# Designing a minibinder against a bacterial cyclase

The target is a bacterial cyclase: MRIETDILAPPDVLFDLALDLEVHAKSAAETGERIVETSAAGTLRIGDTVTFEARHFGLRWQMTARITEYERPRRFVDEQQRGPFRSFRHEHLFEPVNGGTRMTDIFTFQAPFGPISEPILARHLARFLTGRARYLRQQAPSRSNPPKPPL

The starting binder: MRTEKELREIYDEIRKEFKEILGDRVKSDSKIFERFLKKVKEENIEDDPQKIFLAALKYAVKR

Predicted starting complex, target first:
């Protein structure tokens, strides 16, 4: 699955925001996730792990992800080390485009629940990741992007 | 630790998400929750989100 978000900020700014643990912690009200445990201080880098707890489908889930590929400021990948999927891979791309960055989220997964569950999970994850991308757009420090609507 | 009321809320939230995508394949029989609840308790899975989600799929969705 592929999500593209155009943001009026440089690629290195957005790359660093996406890996910033304080940004993740502050996003909890919007994304519904919190960090339980991490190997990093401040910013995730190659080989770092982070354990998220998030509410999905009325249930609390934990997933530990590791940064497995890291090419600042253009690309990084995180992959599930432990969690509800058989496999989960999330590629983050930051491409310079006219006046800003095209941020692309490419995620692939295999779920242990059979094929009927996959479109449900894909829709749910797409909504979650779209919300995260909008949050990062708001946090870009050199931009006067419109604020998100109130809840 | 989960109560029957909490399991009802979880089941209803999962069922709502399933219905948005699967439509008519999601059963509307109110007694299906009782089968789901029995399964969750018999297998001691009240604190296992993967197994609760799988049980909800098994009972709420037409084959």
């Amino acid at each position: 699955m592929r999500i593209e978000t155009d943001i009026l900020a440089p690629p290195d700014v957005l790359f660093d925001l996406a890996l910033d643990l304080e940004v993740h912690a502050k996003s909890a009200a919007e994304t519904g996730e919190r960090i339980v445990e991490t190997s990093a201080a401040g910013t995730l880098r190659i080989g770092d792990t982070v354990t998220f707890e998030a509410r999905h489908f009325g249930l609390r889930w934990q997933m530990t992800a590791r940064i497995t590929e890291y090419e600042r400021p253009r690309r990084f990948v995180d992959e599930q080390q432990r969690g509800p999927f058989r496999s989960f891979r999330h590629e983050h791309l930051f491409e310079p485009v006219n006046g800003g960055t095209r941020m692309t989220d490419i995620f692939t997964f295999q779920a242990p629940f059979g094929p009927i569950s996959e479109p449900i999970l894909a829709r749910h994850l797409a909504r979650f990741l779209t919300g995260r991308a909008r949050y990062l757009r708001q946090q870009a420090p050199s931009r006067s992007n419109p604020p998100k609507p109130p809840l | 630790m989960r109560t029957e009321k909490e399991l009802r809320e979880i089941y209803d939230e999962i069922r709502k998400e399933f219905k948005e995508i699967l439509g008519d394949r999601v059963k509307s029989d109110s007694k299906i929750f009782e089968r789901f609840l029995k399964k969750v308790k018999e297998e001691n899975i009240e604190d296992d989100p993967q197994k609760i989600f799988l049980a909800a799929l098994k009972y709420a969705v037409k084959r």

All structures and outcomes here come from computation, not from experiment.

## The aromatic patch and its rim

Problem 1. The starting binder is our first reference. Its F18 touches target I120, and its F53 nestles among target F57, W61 and F113. Does the F18N, F53M variant retain less predicted affinity?

Solution. Yes, far less, and no reliable binding arrangement emerges. Removing two rings probably leaves the target's hydrophobic surface poorly covered, though either change could dominate.

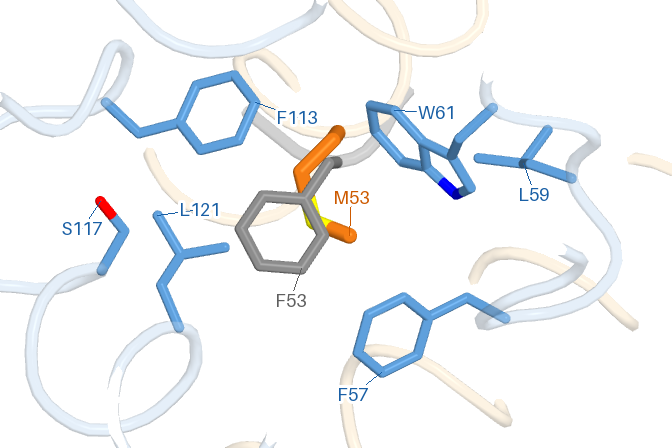
F53M among target F57, W61 and F113, with the old side chain gray, the new one orange and target residues blue. Throughout, dashed lines are the polar contacts of just the one model drawn; a bond that most other predictions lack is treated as absent in the text.

Problem 2. In the binder's first helix, E13 forms a salt bridge with target R55, touches target F57 and hydrogen-bonds to the target's G58 backbone. Binder I14 also meets F57, while loop residue R25 grazes target I116. True or false: E13D, I14S and R25K weaken predicted binding.

Solution. False; it barely shifts, and the reference stays. D13 keeps the salt bridge, S14 hydrogen-bonds to the target's F57 backbone, and K25 makes no lasting contact. Gains and losses across the interface may cancel.

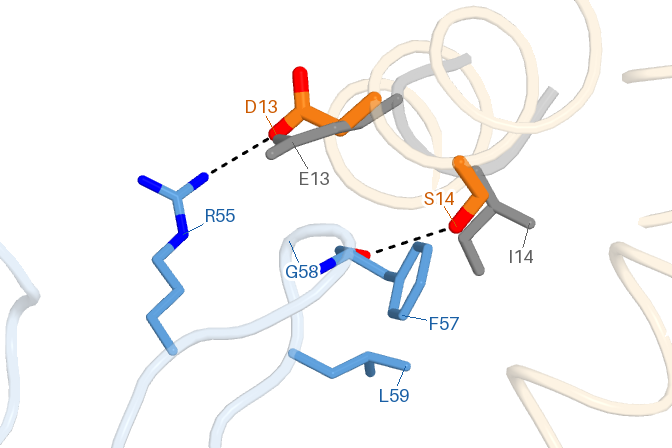
E13D and I14S beside target R55, F57 and G58.

Problem 3. In the binder's third helix, P49 rests against target L59 and W61. Do P49D, F53V in the aromatic patch, and R25Y near target I116 improve modelled recognition?

Solution. No, it worsens sharply, leaving no convincing complex. Valine is probably too short to replace the ring, and aspartate brings charge to a greasy surface.

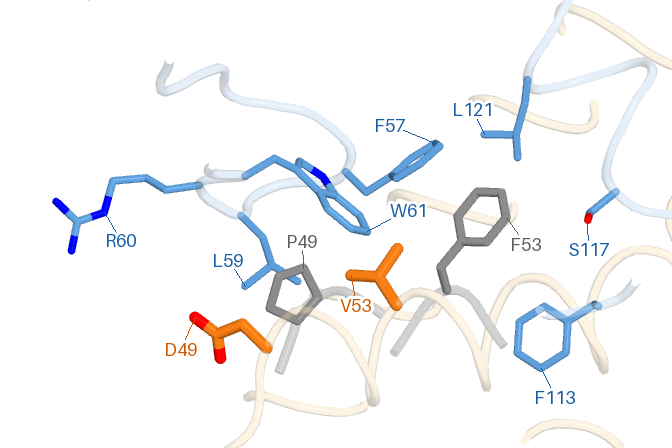
F53V and P49D near target F57, L59, W61 and F113.

Problem 4. Binder R2 brushes target L59, binder E20 pairs with target R123 and R127, and binder F53 occupies the aromatic patch. Does the R2I, E20T, F53D variant retain less computed affinity?

Solution. Yes, much less, and its placement is uncertain. Burying a carboxylate among rings is likely costly, and threonine cannot form the salt bridges.

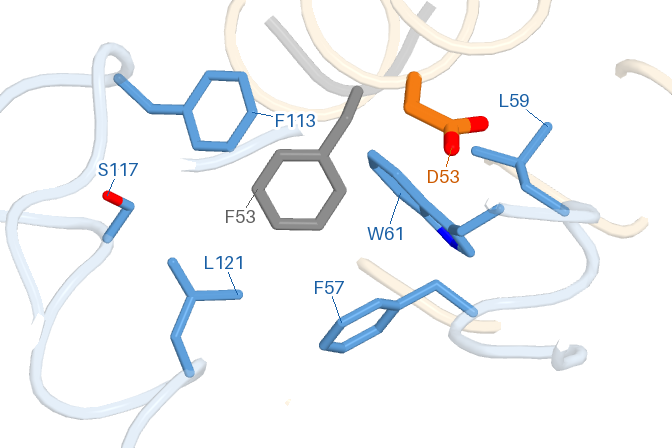
F53D, laid onto the reference pose, among target F57, W61 and F113.

Problem 5. Binder P49 meets target L59 and W61. Binder Q50 touches target W61, P84 and F113 and hydrogen-bonds to that proline's backbone, while binder L54 leans on target F113. True or false: P49V, Q50K and L54A make a weaker predicted binder.

Solution. False, it is predicted to be stronger and becomes the reference. V49 keeps proline's partners, K50 lies against target P84 and F113 without the hydrogen bond, and A54 still reaches target F113. The helix may sit more comfortably, but the contacts do not explain the gain.

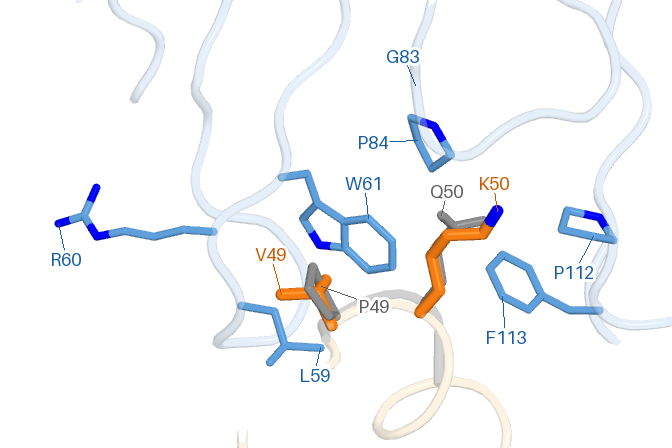
Q50K and P49V beside target L59, W61, P84 and F113.

## Between the target's F57 loop and its helical face

Problem 6. Binder I14 touches target F57, binder F18 spans target F57 and I120, and binder I52 meets target L59. Do I14R, F18A and I52T confer improved recognition in the model?

Solution. No, predicted recognition falls steeply, with no dependable pose. Position 14 has already accepted serine, so arginine's bulk and charge, or the lost hydrophobic surface at 18 and 52, are plausible causes.

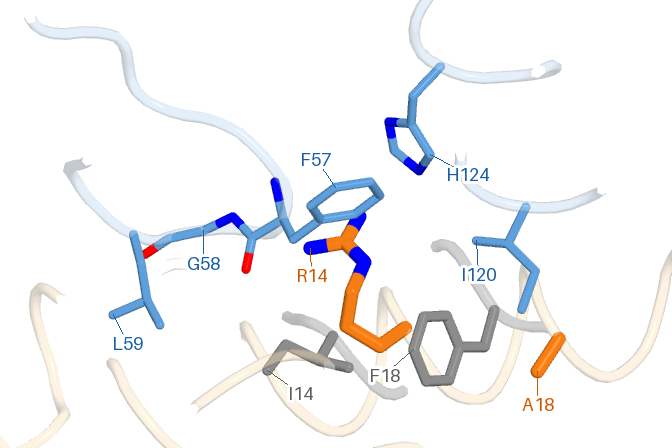
I14R and F18A near target F57 and I120.

Problem 7. Binder R2 skims target L59, while binder L22 and L57 contact target I120 and F113, respectively. Does the R2V, L22I, L57Y variant retain less predicted affinity?

Solution. Yes, far less, and it cannot be placed reliably. Tyrosine may crowd the site, or isoleucine's branching may fit poorly at 22.

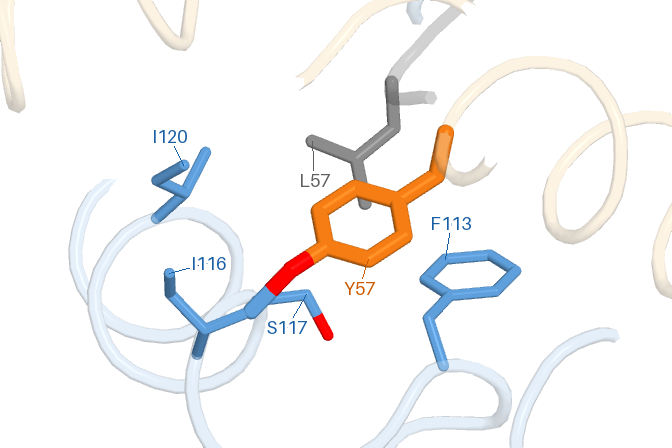
L57Y beside target F113, I116, S117 and I120.

Problem 8. Binder E17 lies along target F57 and hydrogen-bonds to target H124. True or false: E17A, with R2Q near target L59 and F53M in the aromatic patch, weakens computed binding.

Solution. True, greatly, and no clear complex forms. Methionine at 53 again accompanies a large loss, suggesting that a flexible chain cannot replace a flat ring, although E17A also removes a polar contact.

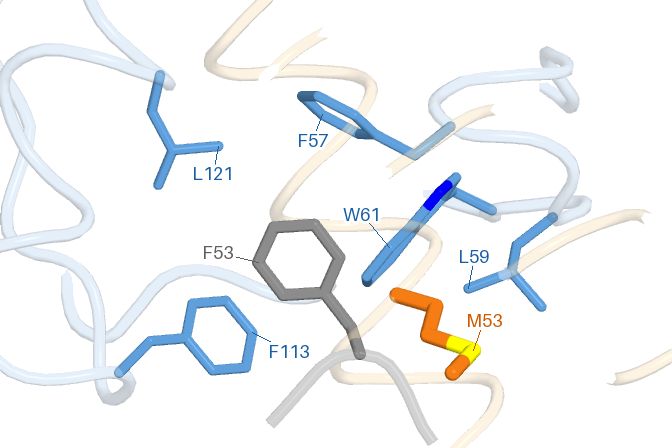
F53M, superimposed on the reference pose, near target F57, W61 and F113.

Problem 9. Binder E17 contacts target F57 and H124, and binder V49 contacts target L59 and W61. Do E17L and V49I improve predicted recognition?

Solution. No, it becomes much worse, without a trustworthy pose. Leucine's side chain cannot hydrogen-bond, and isoleucine may overfill position 49; this trial cannot separate the two.

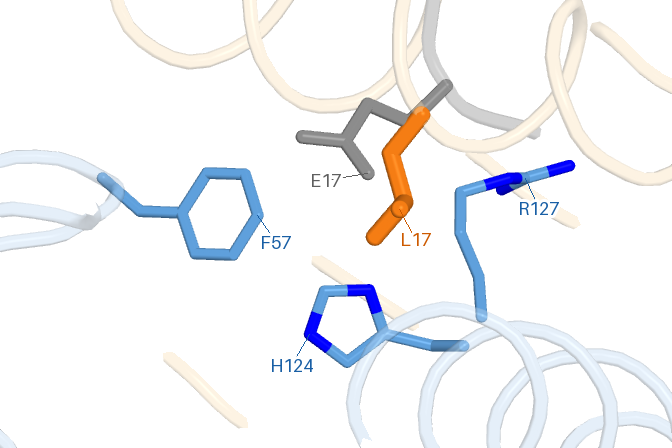
E17L beside target F57, H124 and R127.

Problem 10. Binder K50 lies against target P84 and F113. Is less affinity expected when K50R joins E17L, beside target F57 and H124, and F53S, in the aromatic patch?

Solution. Yes, far less, with no settled arrangement. Serine probably leaves a cavity, and E17L is already under suspicion.

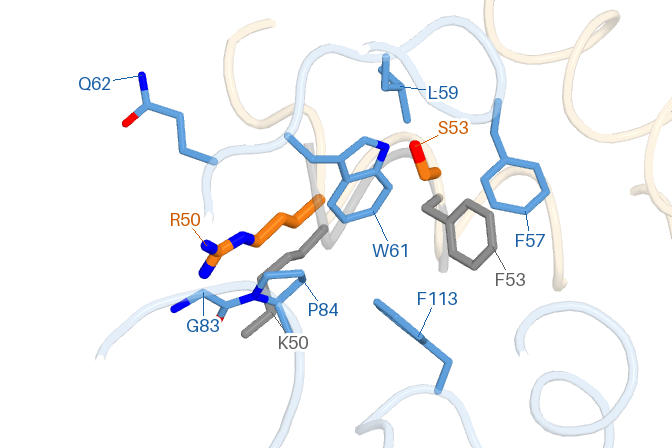
K50R and F53S, laid onto the reference pose, near target W61, P84 and F113.

## Along the binder's first helix

Problem 11. Binder E13 pairs with target R55 and touches target F57 and G58; binder I14 also meets that phenylalanine. True or false: E13I and I14M weaken predicted binding.

Solution. False, predicted binding strengthens, and both changes enter the reference. I13 keeps the packing without the salt bridge, M14 stays on target F57, and binder F53 now reaches target L121. Methionine's flexibility might help the helices settle, but neither change is tested alone.

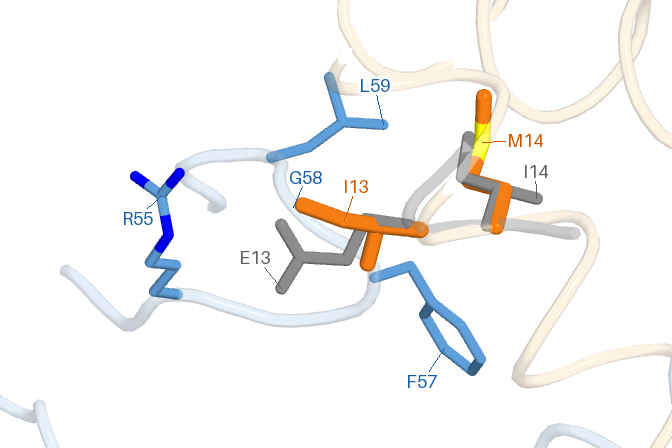
E13I and I14M beside target R55, F57 and G58.

Problem 12. Binder E17 still contacts target F57 and H124, while binder A60 has no steady target partner. Do E17R and A60I confer improved recognition in the prediction?

Solution. Yes, modelled recognition improves, and both carry forward. R17 keeps those contacts and also lies against target R127, despite their like charges. I60 stays off the target. Position 17 may value a long, hydrogen-bonding side chain more than a particular charge, though I60 could be helping indirectly.

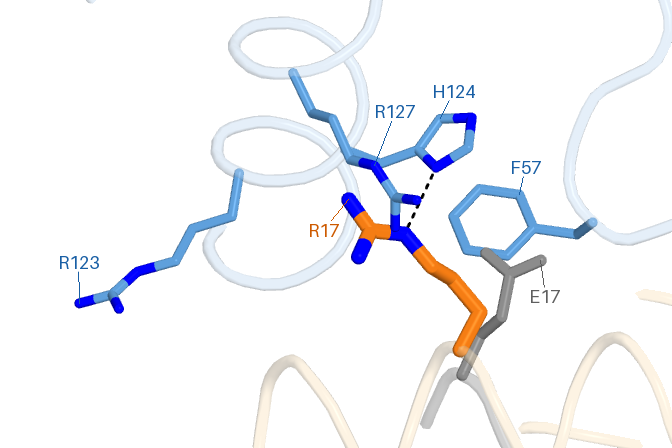
E17R near target F57, H124 and R127.

Problem 13. Binder E20 forms a salt bridge with target R127, and binder L22 touches target I120. Does the E20K, L22R variant retain less computed affinity?

Solution. Yes, much less, and no credible pose remains. More positive charge near the target's arginines probably repels, while position 22 loses its hydrophobic match.

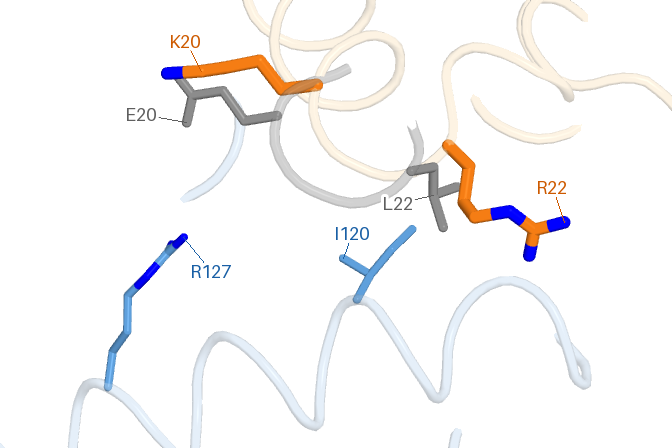
L22R and E20K beside target I120 and R127.

Problem 14. Binder I13 touches target F57 and G58, binder R17 meets target F57, H124 and R127, and binder A56 has no lasting target contact. True or false: I13E, R17E and A56G make a weaker predicted binder.

Solution. False, it is predicted to bind more strongly and becomes the reference. E13 touches target G58, E17 lies on target F57 and hydrogen-bonds to its backbone, and G56 has no steady partner. Binder I21 and L57 gain contacts with target F57 and F113, respectively. Since both glutamates are reversions, glycine may be letting the helices adjust, but its effect is not isolated.

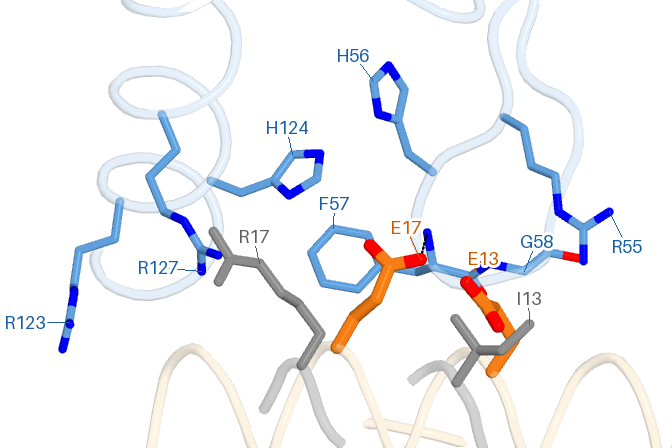
R17E and I13E near target F57, G58, H124 and R127.

## The binder's third helix and tail

Problem 15. Binder I52 meets target L59. Binder V61 rests on target I116, which binder R25 only brushes. Do R25L, I52Y and V61G improve modelled recognition?

Solution. No, it worsens greatly, and the binder's placement is unclear. Tyrosine may be too bulky at 52, while glycine removes the side chain covering target I116.

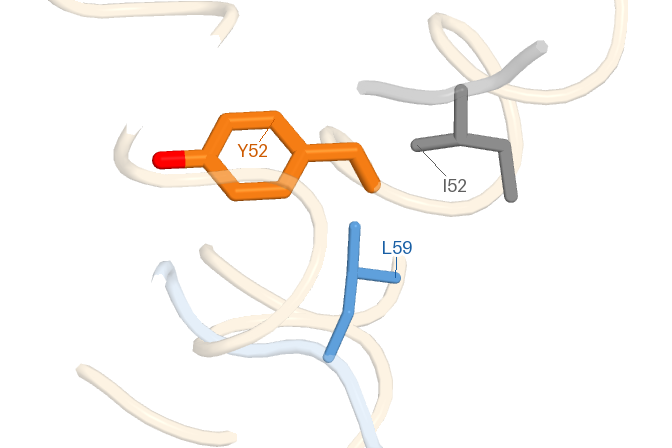
I52Y, superimposed on the reference pose, beside target L59.

Problem 16. Binder V61 covers target I116, and binder K62 grazes it. Does the V61A, K62F variant retain less predicted affinity?

Solution. Yes, it retains less. A61 only skims target I120, and F62 finds no stable partner. Uncovering target I116 is a likely cause, consistent with the glycine variant.

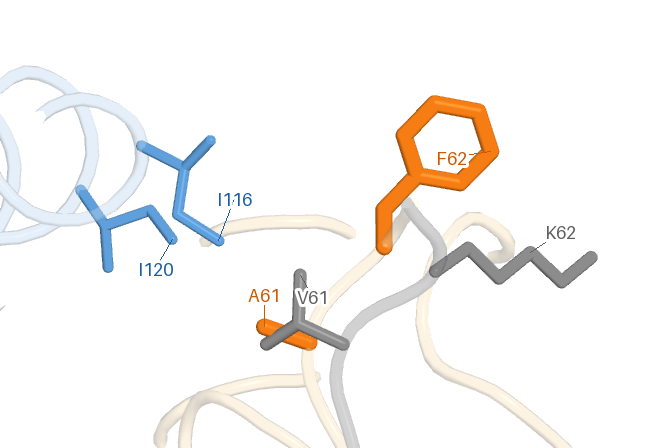
V61A and K62F near target I116 and I120.

Problem 17. Binder E20 now only brushes target R127, while binder F53 contacts target F57, W61, F113 and L121. True or false: E20Q and F53Y weaken computed binding.

Solution. True, by a large margin. Q20 has no steady contact, and Y53 keeps the aromatic partners but loses target L121. Despite some new contacts elsewhere, binder L57 leaves target S117 and binder V61 leaves target I116. The hydroxyl may suit this hydrophobic site poorly, though losing the charge at 20 could also matter.

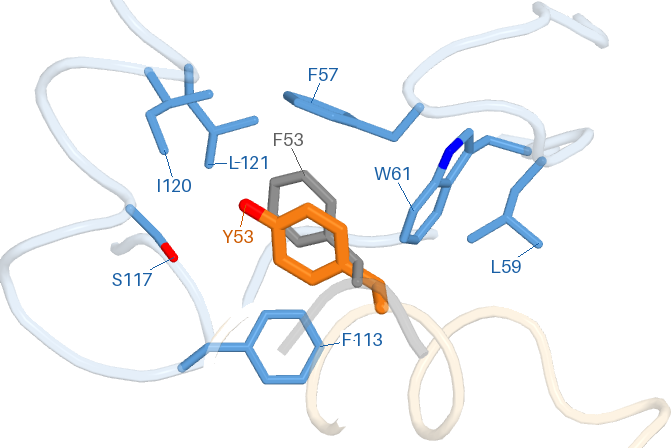
F53Y among target F57, W61, F113 and L121.

## The whole interface

The best design comes from trial 14. It carries I14M, P49V, Q50K, L54A, A56G and A60I, and is predicted to bind far better than the start.

Its sequence: MRTEKELREIYDEMRKEFKEILGDRVKSDSKIFERFLKKVKEENIEDDVKKIFAAGLKYIVKR

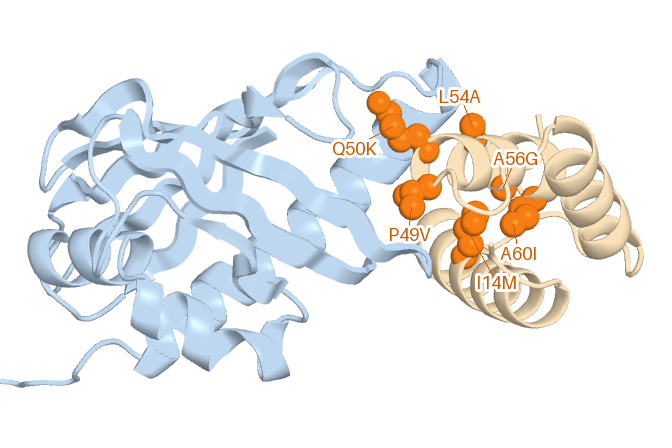
The final complex, with the target pale blue, the binder pale orange and side chains differing from the start as orange spheres.

The predictions favor a hydrophobic binder face centred on F53, set among target F57, W61, F113 and L121. Every replacement there accompanies a large loss, though always alongside other changes. Around it, binder M14, F18, I21 and L22 cover target F57 and I120; binder I10, V49 and I52 cover target L59; binder K50 and L57 meet target F113; and binder V61 covers target I116.

At the binder's rim, the predictions favor a long polar side chain at 17 and keeping glutamate at 20, while 13 accepts acidic or hydrophobic residues. Small residues at 54 and 56 appear compatible. They argue against shrinking 18 or 61, enlarging 52 or 57 to tyrosine, and placing charge at 14, 22, 49 or 53.